The binder covers a largely helical face of its target, where exposed nonpolar side chains are bordered by loops, strands and several acidic residues. The target is a PAS fold-3 domain-containing protein from Candidatus Chloroploca, and the binder is a 90-residue miniprotein that meets it with two helices and their connecting loop.

Target sequence: MHFVMTQHLPTTPDTDSRSQLRATINLSGSIVSLDGAWHQQLGWPAEGLLDTIFVTHVYPDDLEHVISAIHLAVSNEQPVRFRCRYSHYNNSYLPINWQAHFKLDTLYIELIGLLAR

Starting binder: QLEKALEKLLNKIIKVEKAFDKFFERWNKLIKEYAKEAKKAGYRDDVMEKIRRKLQKELRPEAEEFEEEAKKALKELKKEKKELEKELKQ

Predicted structure:
Amino acid sequence: MHFVMTQHLPTTPDTDSRSQLRATINLSGSIVSLDGAWHQQLGWPAEGLLDTIFVTHVYPDDLEHVISAIHLAVSNEQPVRFRCRYSHYNNSYLPINWQAHFKLDTLYIELIGLLAR
Amino acid sequence: QLEKALEKLLNKIIKVEKAFDKFFERWNKLIKEYAKEAKKAGYRDDVMEKIRRKLQKELRPEAEEFEEEAKKALKELKKEKKELEKELKQ
Repeated sequence: MHFVMTQHLPTTPDTDSRSQLRATINLSGSIVSLDGAWHQQLGWPAEGLLDTIFVTHVYPDDLEHVISAIHLAVSNEQPVRFRCRYSHYNNSYLPINWQAHFKLDTLYIELIGLLAR
Repeated sequence: QLEKALEKLLNKIIKVEKAFDKFFERWNKLIKEYAKEAKKAGYRDDVMEKIRRKLQKELRPEAEEFEEEAKKALKELKKEKKELEKELKQ
């Protein structure tokens, strides 16, 4: 099991936001918005992932624990961390450390990813 | 009565939580079938694209219906919270 570091991260632009992958998904699992380093880190063009289901880009052997993590995040309304291999635009997979946070007021799940070491 | 208002609010919270659990149970079933198909296909790009589209097509209408029901329930929760706050100020 891989954890994101427990470092204190500020909520301002001076965090490591330039290397972050940020996604918002709806309850159907579809990506409604993207921000951050998707092209730089995973080669995706700016709109290449929009309106696709987030988890279909996860390496299939990692799907079970990813679905469990998202379910837990939605059920408890607390951030949940998980790691999975995620698709590069060239069809290879790279390990990403994710945090999922469900927002009850919008019914969106916000995802923040960093390339794993 | 205050007790009845609190019980009504709690019951709606439980109903929303149960709906989430049911939806994620359906989602997990479809995802497991997808993972099996991808493994059988050796992760070939043409097969993966087809399976991905099938999953999106099967999941999307149920998820949209669930999302509308969740929005309605959240709206009702907000109304009942406001009514409870009014009762407490008396």

All structures and binding outcomes here are computational predictions, and none has been measured. Each mutant is made from and compared with the baseline, meaning the best design so far.

Q: What happens when binder Ala38 goes to Lys and Glu67 to Gln?

A: Predicted affinity falls, so the starting design remains the baseline. Ala38, on the first helix, rests against target Pro60, while Glu67, on the second, only grazes target Asn26, Leu27 and Leu107. A long lysine may fit poorly beside the proline, but the mutant cannot be placed reliably enough to check.

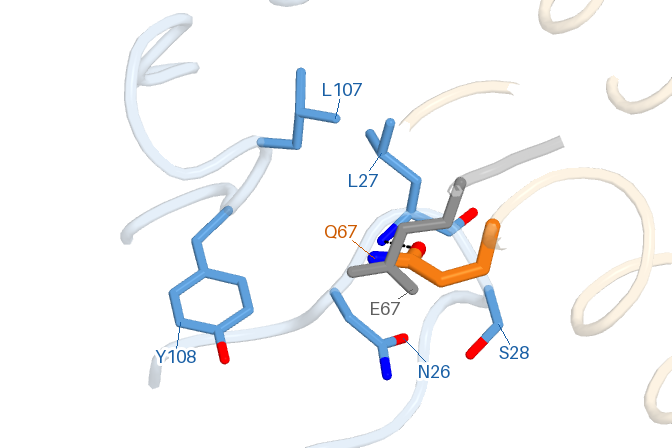
Binder Glu67 to Gln is shown near target Asn26, Leu27 and Leu107, with the old side chain gray, the new one orange and target residues blue. The close-ups each come from a single predicted structure, whose polar contacts are dashed; the discussion ignores those that don't recur across predictions.

Q: How does the binder fare with Tyr43 to His and Arg52 to Leu?

A: It is predicted to bind more weakly, and both swaps are dropped. In the baseline, loop residue Tyr43 lies against target Pro60 and hydrogen-bonds to Asp61, while Arg52 bonds to the backbone of target Thr56. Leucine's side chain cannot make such a bond and histidine has less reach than tyrosine, though the mutant's own contacts are uncertain.

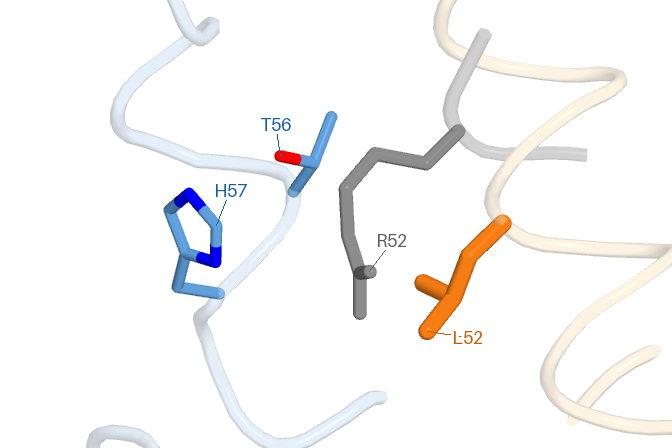
Binder Arg52 to Leu is shown beside target Thr56 and His57.

Q: What about binder Asp45 to Ser with Arg52 to Tyr?

A: The pair is expected to hurt and is not kept. Asp45 normally hydrogen-bonds to target Asn91, so this mutant alters that link along with the one to target Thr56. Disturbing either could explain the result, but there is no dependable model of the complex to separate them.

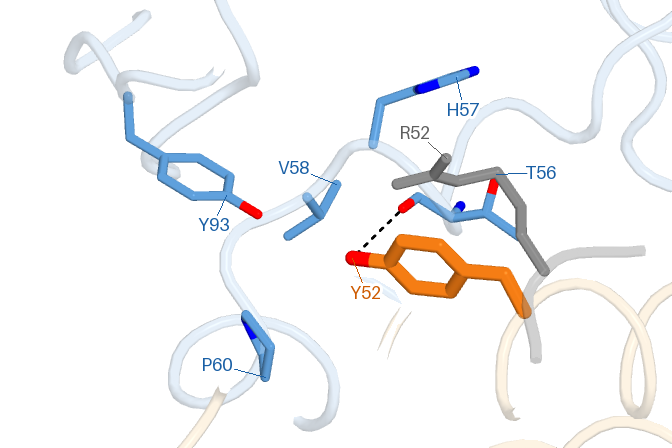
Binder Arg52 to Tyr appears with target Thr56, His57, Pro60 and Tyr93.

Q: And if binder Arg52 to Tyr is paired with Phe24 to Gln?

A: Predicted affinity falls sharply, and the baseline stands. Phe24, on the first helix, nestles against target Ile70, His71 and Val74. Polar glutamine probably covers this mostly greasy patch poorly, although the mutant's placement is unclear and the Arg52 swap may contribute.

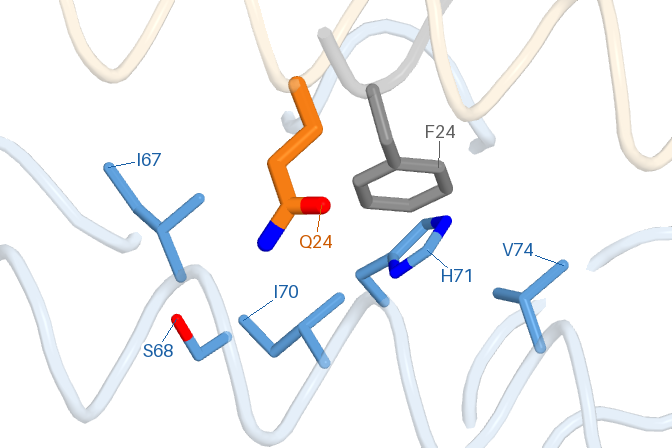
Binder Phe24 to Gln is drawn with target Ile70, His71 and Val74.

Q: What follows from binder Trp27 to Asn and Tyr34 to Phe?

A: This mutant is expected to be a weaker binder and is set aside. Trp27 contacts target Val55 and Ile67, while Tyr34 touches target Leu63 and hydrogen-bonds to the Thr56 backbone. Phenylalanine lacks tyrosine's hydroxyl, and asparagine is much smaller than tryptophan. Without a trustworthy structure, neither change can be singled out.

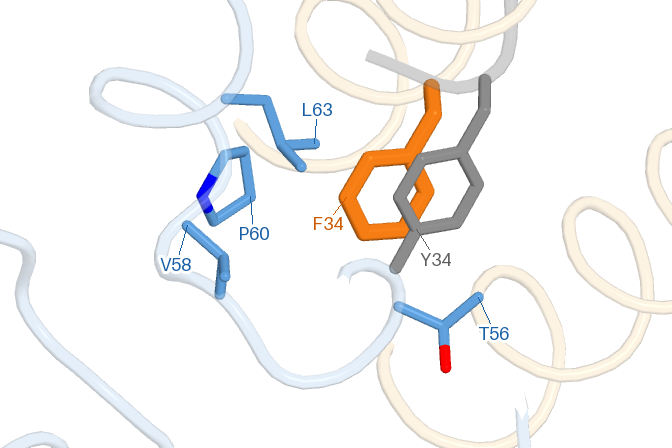
Binder Tyr34 to Phe is shown near target Thr56, Pro60 and Leu63.

Q: What do binder Glu25 to Asp and Gln56 to Lys do?

A: Predicted affinity rises greatly, and both swaps enter the baseline. On the second helix, Lys56 keeps glutamine's contact with target Ile53 and adds a salt bridge and a backbone hydrogen bond to target Asp51. Lysine suits this spot, offering a nonpolar stem to the isoleucine and a positive tip to the acid. Position 25 has no lasting target contact before or after, so Lys56 is the likelier cause, though it is not tested alone.

Elsewhere, binder Trp27 and Ile31 gain contacts, while Ala38, Tyr43 and Asp45 lose some.

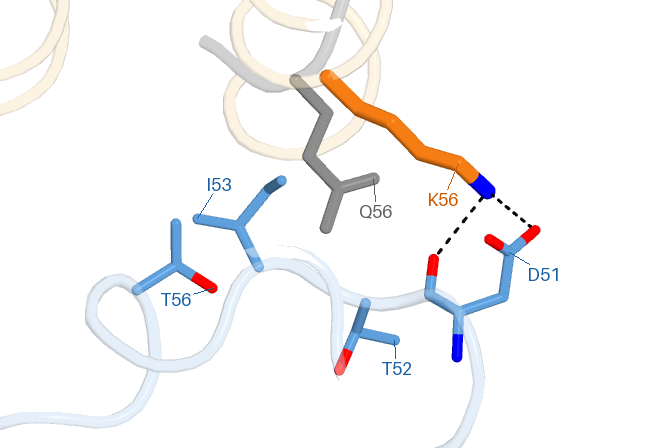
Binder Gln56 to Lys appears beside target Asp51, Ile53 and Thr56.

Q: How do binder Phe20 to Lys and Ala35 to His affect things?

A: The predicted effect is strongly negative, and neither is kept. Phe20, on the first helix, sits against target Val74 and Phe102, whereas Lys20 hydrogen-bonds to target Ser75 instead. Ala35 only brushes target Leu63, while His35 reaches Pro60 and bonds to Asp61. These new contacts apparently cannot make up for the lost nonpolar packing.

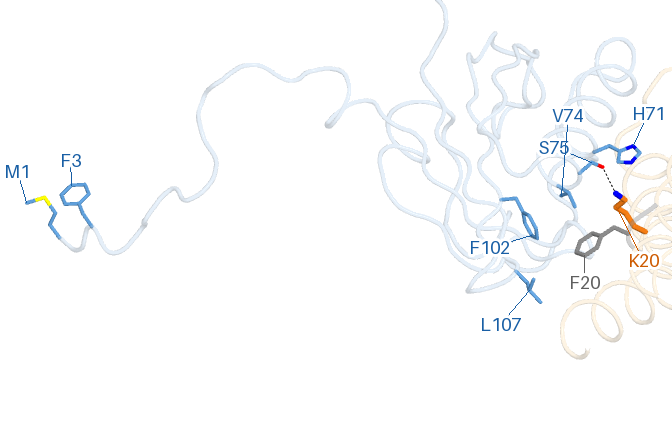
Binder Phe20 to Lys is drawn with target Val74, Ser75 and Phe102.

Q: What does binder Lys32 to Arg do on its own?

A: The mutant is predicted to bind more tightly and becomes the baseline. Lys32, on the first helix, has no settled partner, but Arg32 forms a salt bridge with target Glu64 and leans on Ile67. The charge is unchanged, so arginine's longer reach and broad, flat tip probably make the difference. Binder Asp21 also gains a hydrogen bond to target Ser75, while Trp27 loses one to the backbone of target Leu27.

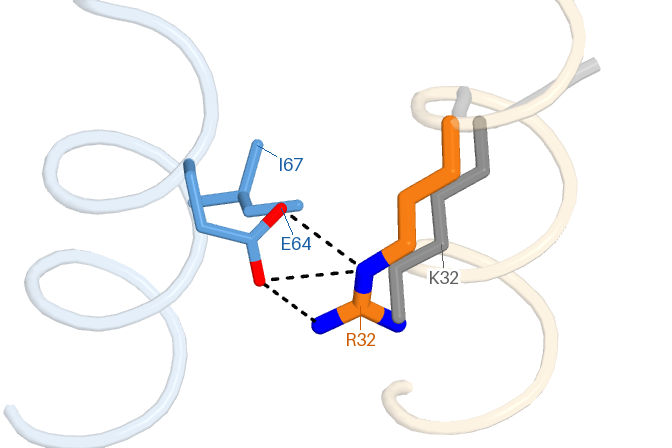
Binder Lys32 to Arg is shown with target Glu64 and Ile67.

Q: What comes of binder Asp21 to Glu and Leu59 to Ala?

A: They are expected to hurt badly, so the baseline is unchanged. Asp21 hydrogen-bonds to target His71 and Ser75, and Glu21 holds neither, which suggests that side-chain length matters here. Leu59 only skims target Ser28 and Ile53, and Ala59 just Ser28, making that swap the less obvious cause.

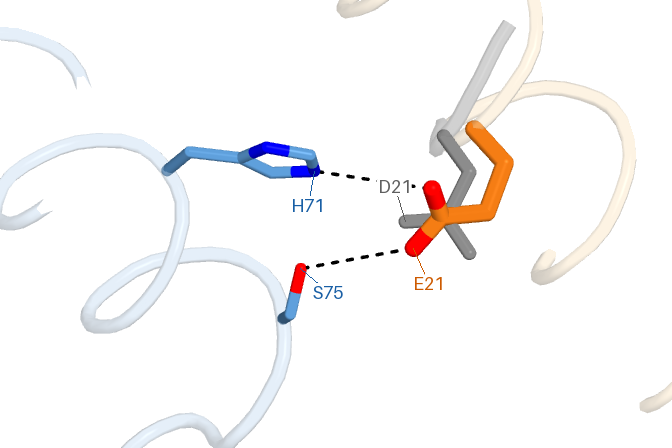
Binder Asp21 to Glu appears beside target His71 and Ser75.

Q: Suppose binder Arg32 goes to Ser and Lys81 to Asp?

A: The result is expected to be a much weaker binder and is discarded. Short, neutral serine loses arginine's hold on target Glu64 and Ile67, and binder Asp21 loses its hydrogen bonds too. Position 81 makes no steady target contact in either form, though its charge reversal could still matter.

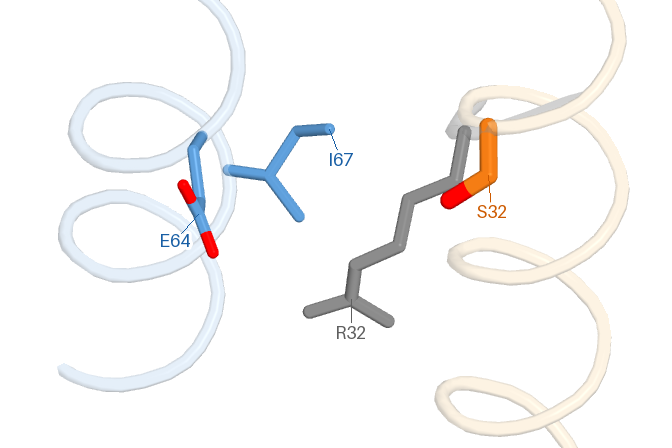
Binder Arg32 to Ser is drawn near target Glu64 and Ile67.

Q: What is the effect of binder Glu67 to Met with Lys81 to Arg?

A: Predicted affinity falls steeply, and neither swap stays. In this baseline Glu67 rests on target Leu27, while Lys81 has no regular target partner. Methionine would seem a reasonable neighbor for leucine, and with the mutant's position unresolved, the contacts do not explain the loss.

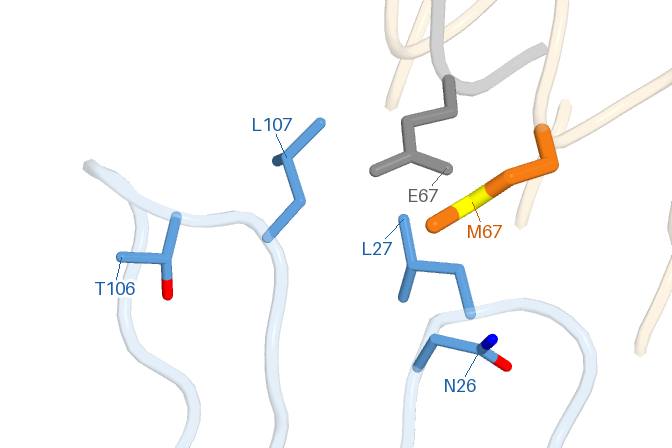
Binder Glu67 to Met is shown near target Asn26, Leu27 and Leu107.

Q: How does binder Phe24 to Gln do alongside Leu55 to His?

A: This mutant is predicted to bind far more weakly and is dropped. Phe24 now lies against target Leu27, His71 and Val74, whereas Leu55 hardly meets target Ile53 and Thr56. No reliable arrangement emerges for the mutant. Both mutants carrying Gln24 suffer large predicted losses, which points toward the phenyl ring without isolating it.

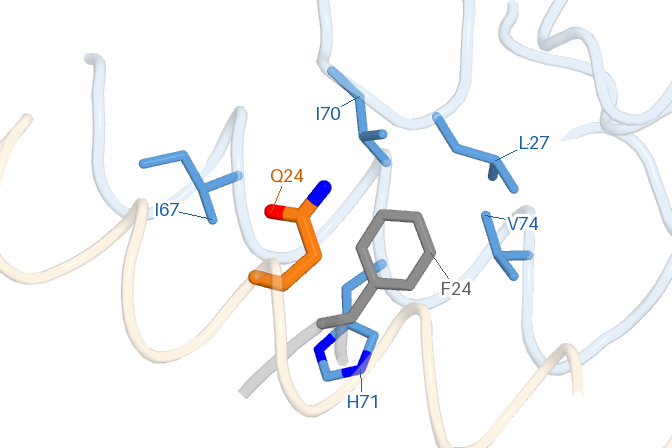
Binder Phe24 to Gln appears with target Leu27, His71 and Val74.

Q: What about binder Phe23 to Val with Lys81 to Arg?

A: The predicted effect is large and negative, so the baseline holds. Phe23 reaches from the first helix to Leu27 in a target loop, and valine seems too short to follow. Neighboring binder Phe24 also loses that leucine, while position 81 still has no stable contact.

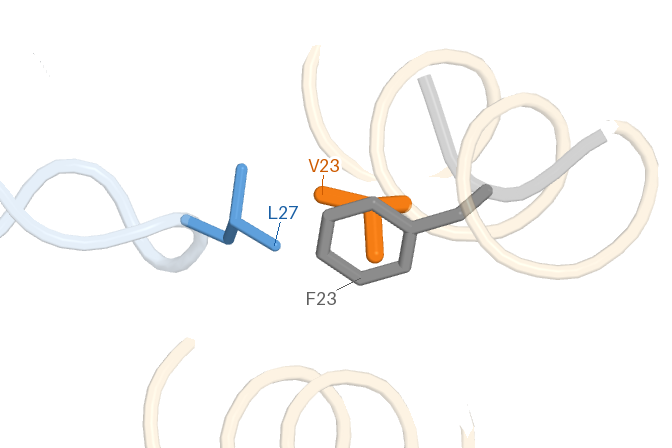
Binder Phe23 to Val is drawn beside target Leu27.

Q: What happens with binder Phe20 to Ala alone?

A: Predicted affinity falls a long way, and Phe20 stays. Alanine's methyl group no longer engages target Val74 and Phe102. The binder also loses Asp21's bond to target His71 and Arg60's salt bridge to target Asp51. This lone swap suggests that the ring both covers its own patch and helps seat the whole binder.

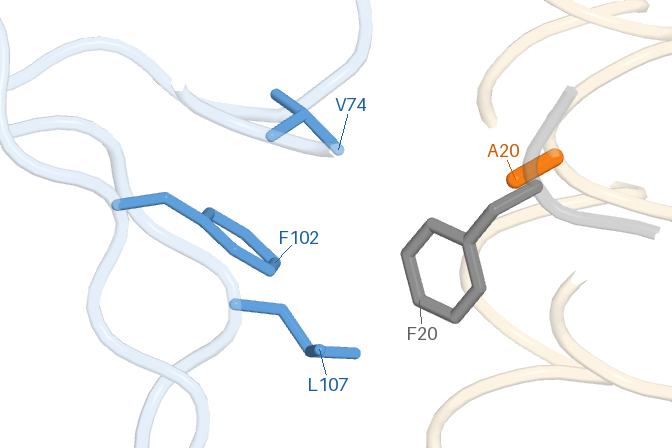
Binder Phe20 to Ala is shown with target Val74, Phe102 and Leu107.

Q: How does binder Phe23 to Val combine with Arg52 to Lys?

A: The pair is expected to hurt severely and is not adopted. Val23 scarcely reaches target Leu27, and Lys52 still touches target Thr56 but lacks arginine's bond to its backbone. A new salt bridge from binder Lys39 to target Asp61 apparently does not compensate. Val23 again accompanies a large predicted loss, but either swap could contribute.

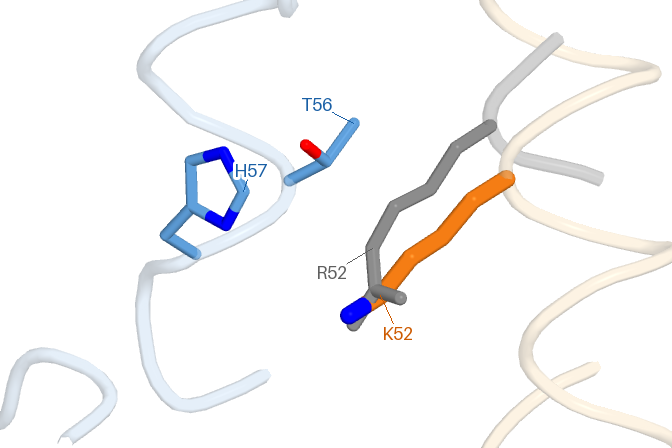
Binder Arg52 to Lys appears beside target Thr56 and His57.

Q: What results from binder Trp27 to Gln and Arg44 to Lys?

A: The mutant is expected to be a stronger binder, and both swaps carry forward. Trp27 contacts target Val55, Ile67 and Ile70 and bonds to the Ser28 backbone, yet Gln27 merely brushes target Leu27 and Ser28. Loop position 44 has no persistent contact either way, so the local contacts do not explain the gain.

Elsewhere, binder Ala38 regains target Pro60, and binder Tyr43 meets target Tyr59 and bonds again to Asp61. The binder may settle better at its loop end, but neither swap can take sole credit.

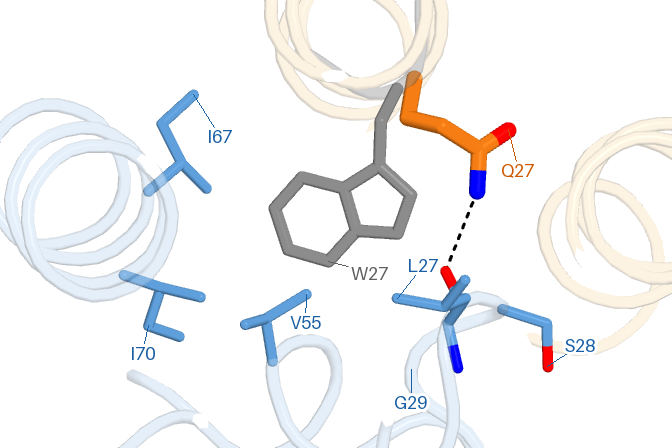
Binder Trp27 to Gln is drawn with target Leu27, Ser28, Val55, Ile67 and Ile70.

This last mutant is the best design overall and is predicted to bind far more tightly than the start, with a confidently modelled interface. It carries Glu25 to Asp, Trp27 to Gln, Lys32 to Arg, Arg44 to Lys and Gln56 to Lys.

Final binder: QLEKALEKLLNKIIKVEKAFDKFFDRQNKLIREYAKEAKKAGYKDDVMEKIRRKLKKELRPEAEEFEEEAKKALKELKKEKKELEKELKQ

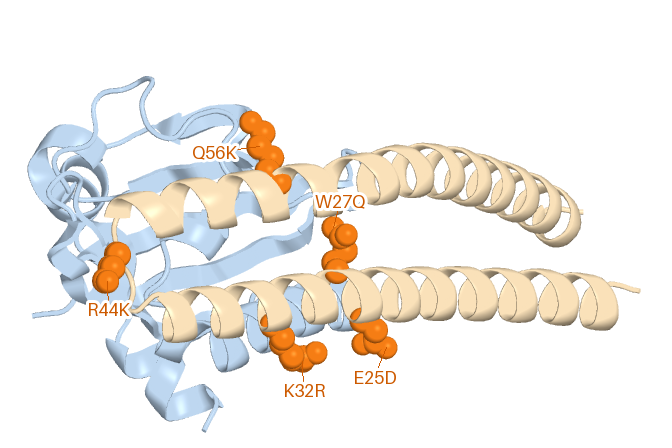
The whole final complex shows the target in pale blue and the binder in pale orange, with side chains that differ from the start as orange spheres.

The predictions favor large nonpolar rings on the binder's first helix, covering target Leu27, Val74, Phe102 and Leu107. The evidence is direct for Phe20 and comes from paired swaps for Phe23 and Phe24. They also favor long positive side chains that reach the target's acids, namely Arg32 for Glu64 and probably Lys56 for Asp51.

Paired swaps further support keeping the short Asp21 beside target His71 and Ser75, the hydrogen-bond donors Tyr34 and Arg52 at the target's Thr56 backbone, and Tyr43 by target Pro60 and Asp61. The predictions argue against shrinking the three phenylalanines or making them polar, and against assuming that side chains of like charge are interchangeable. Bulk is not favored everywhere, however, since the best design does without tryptophan at binder position 27.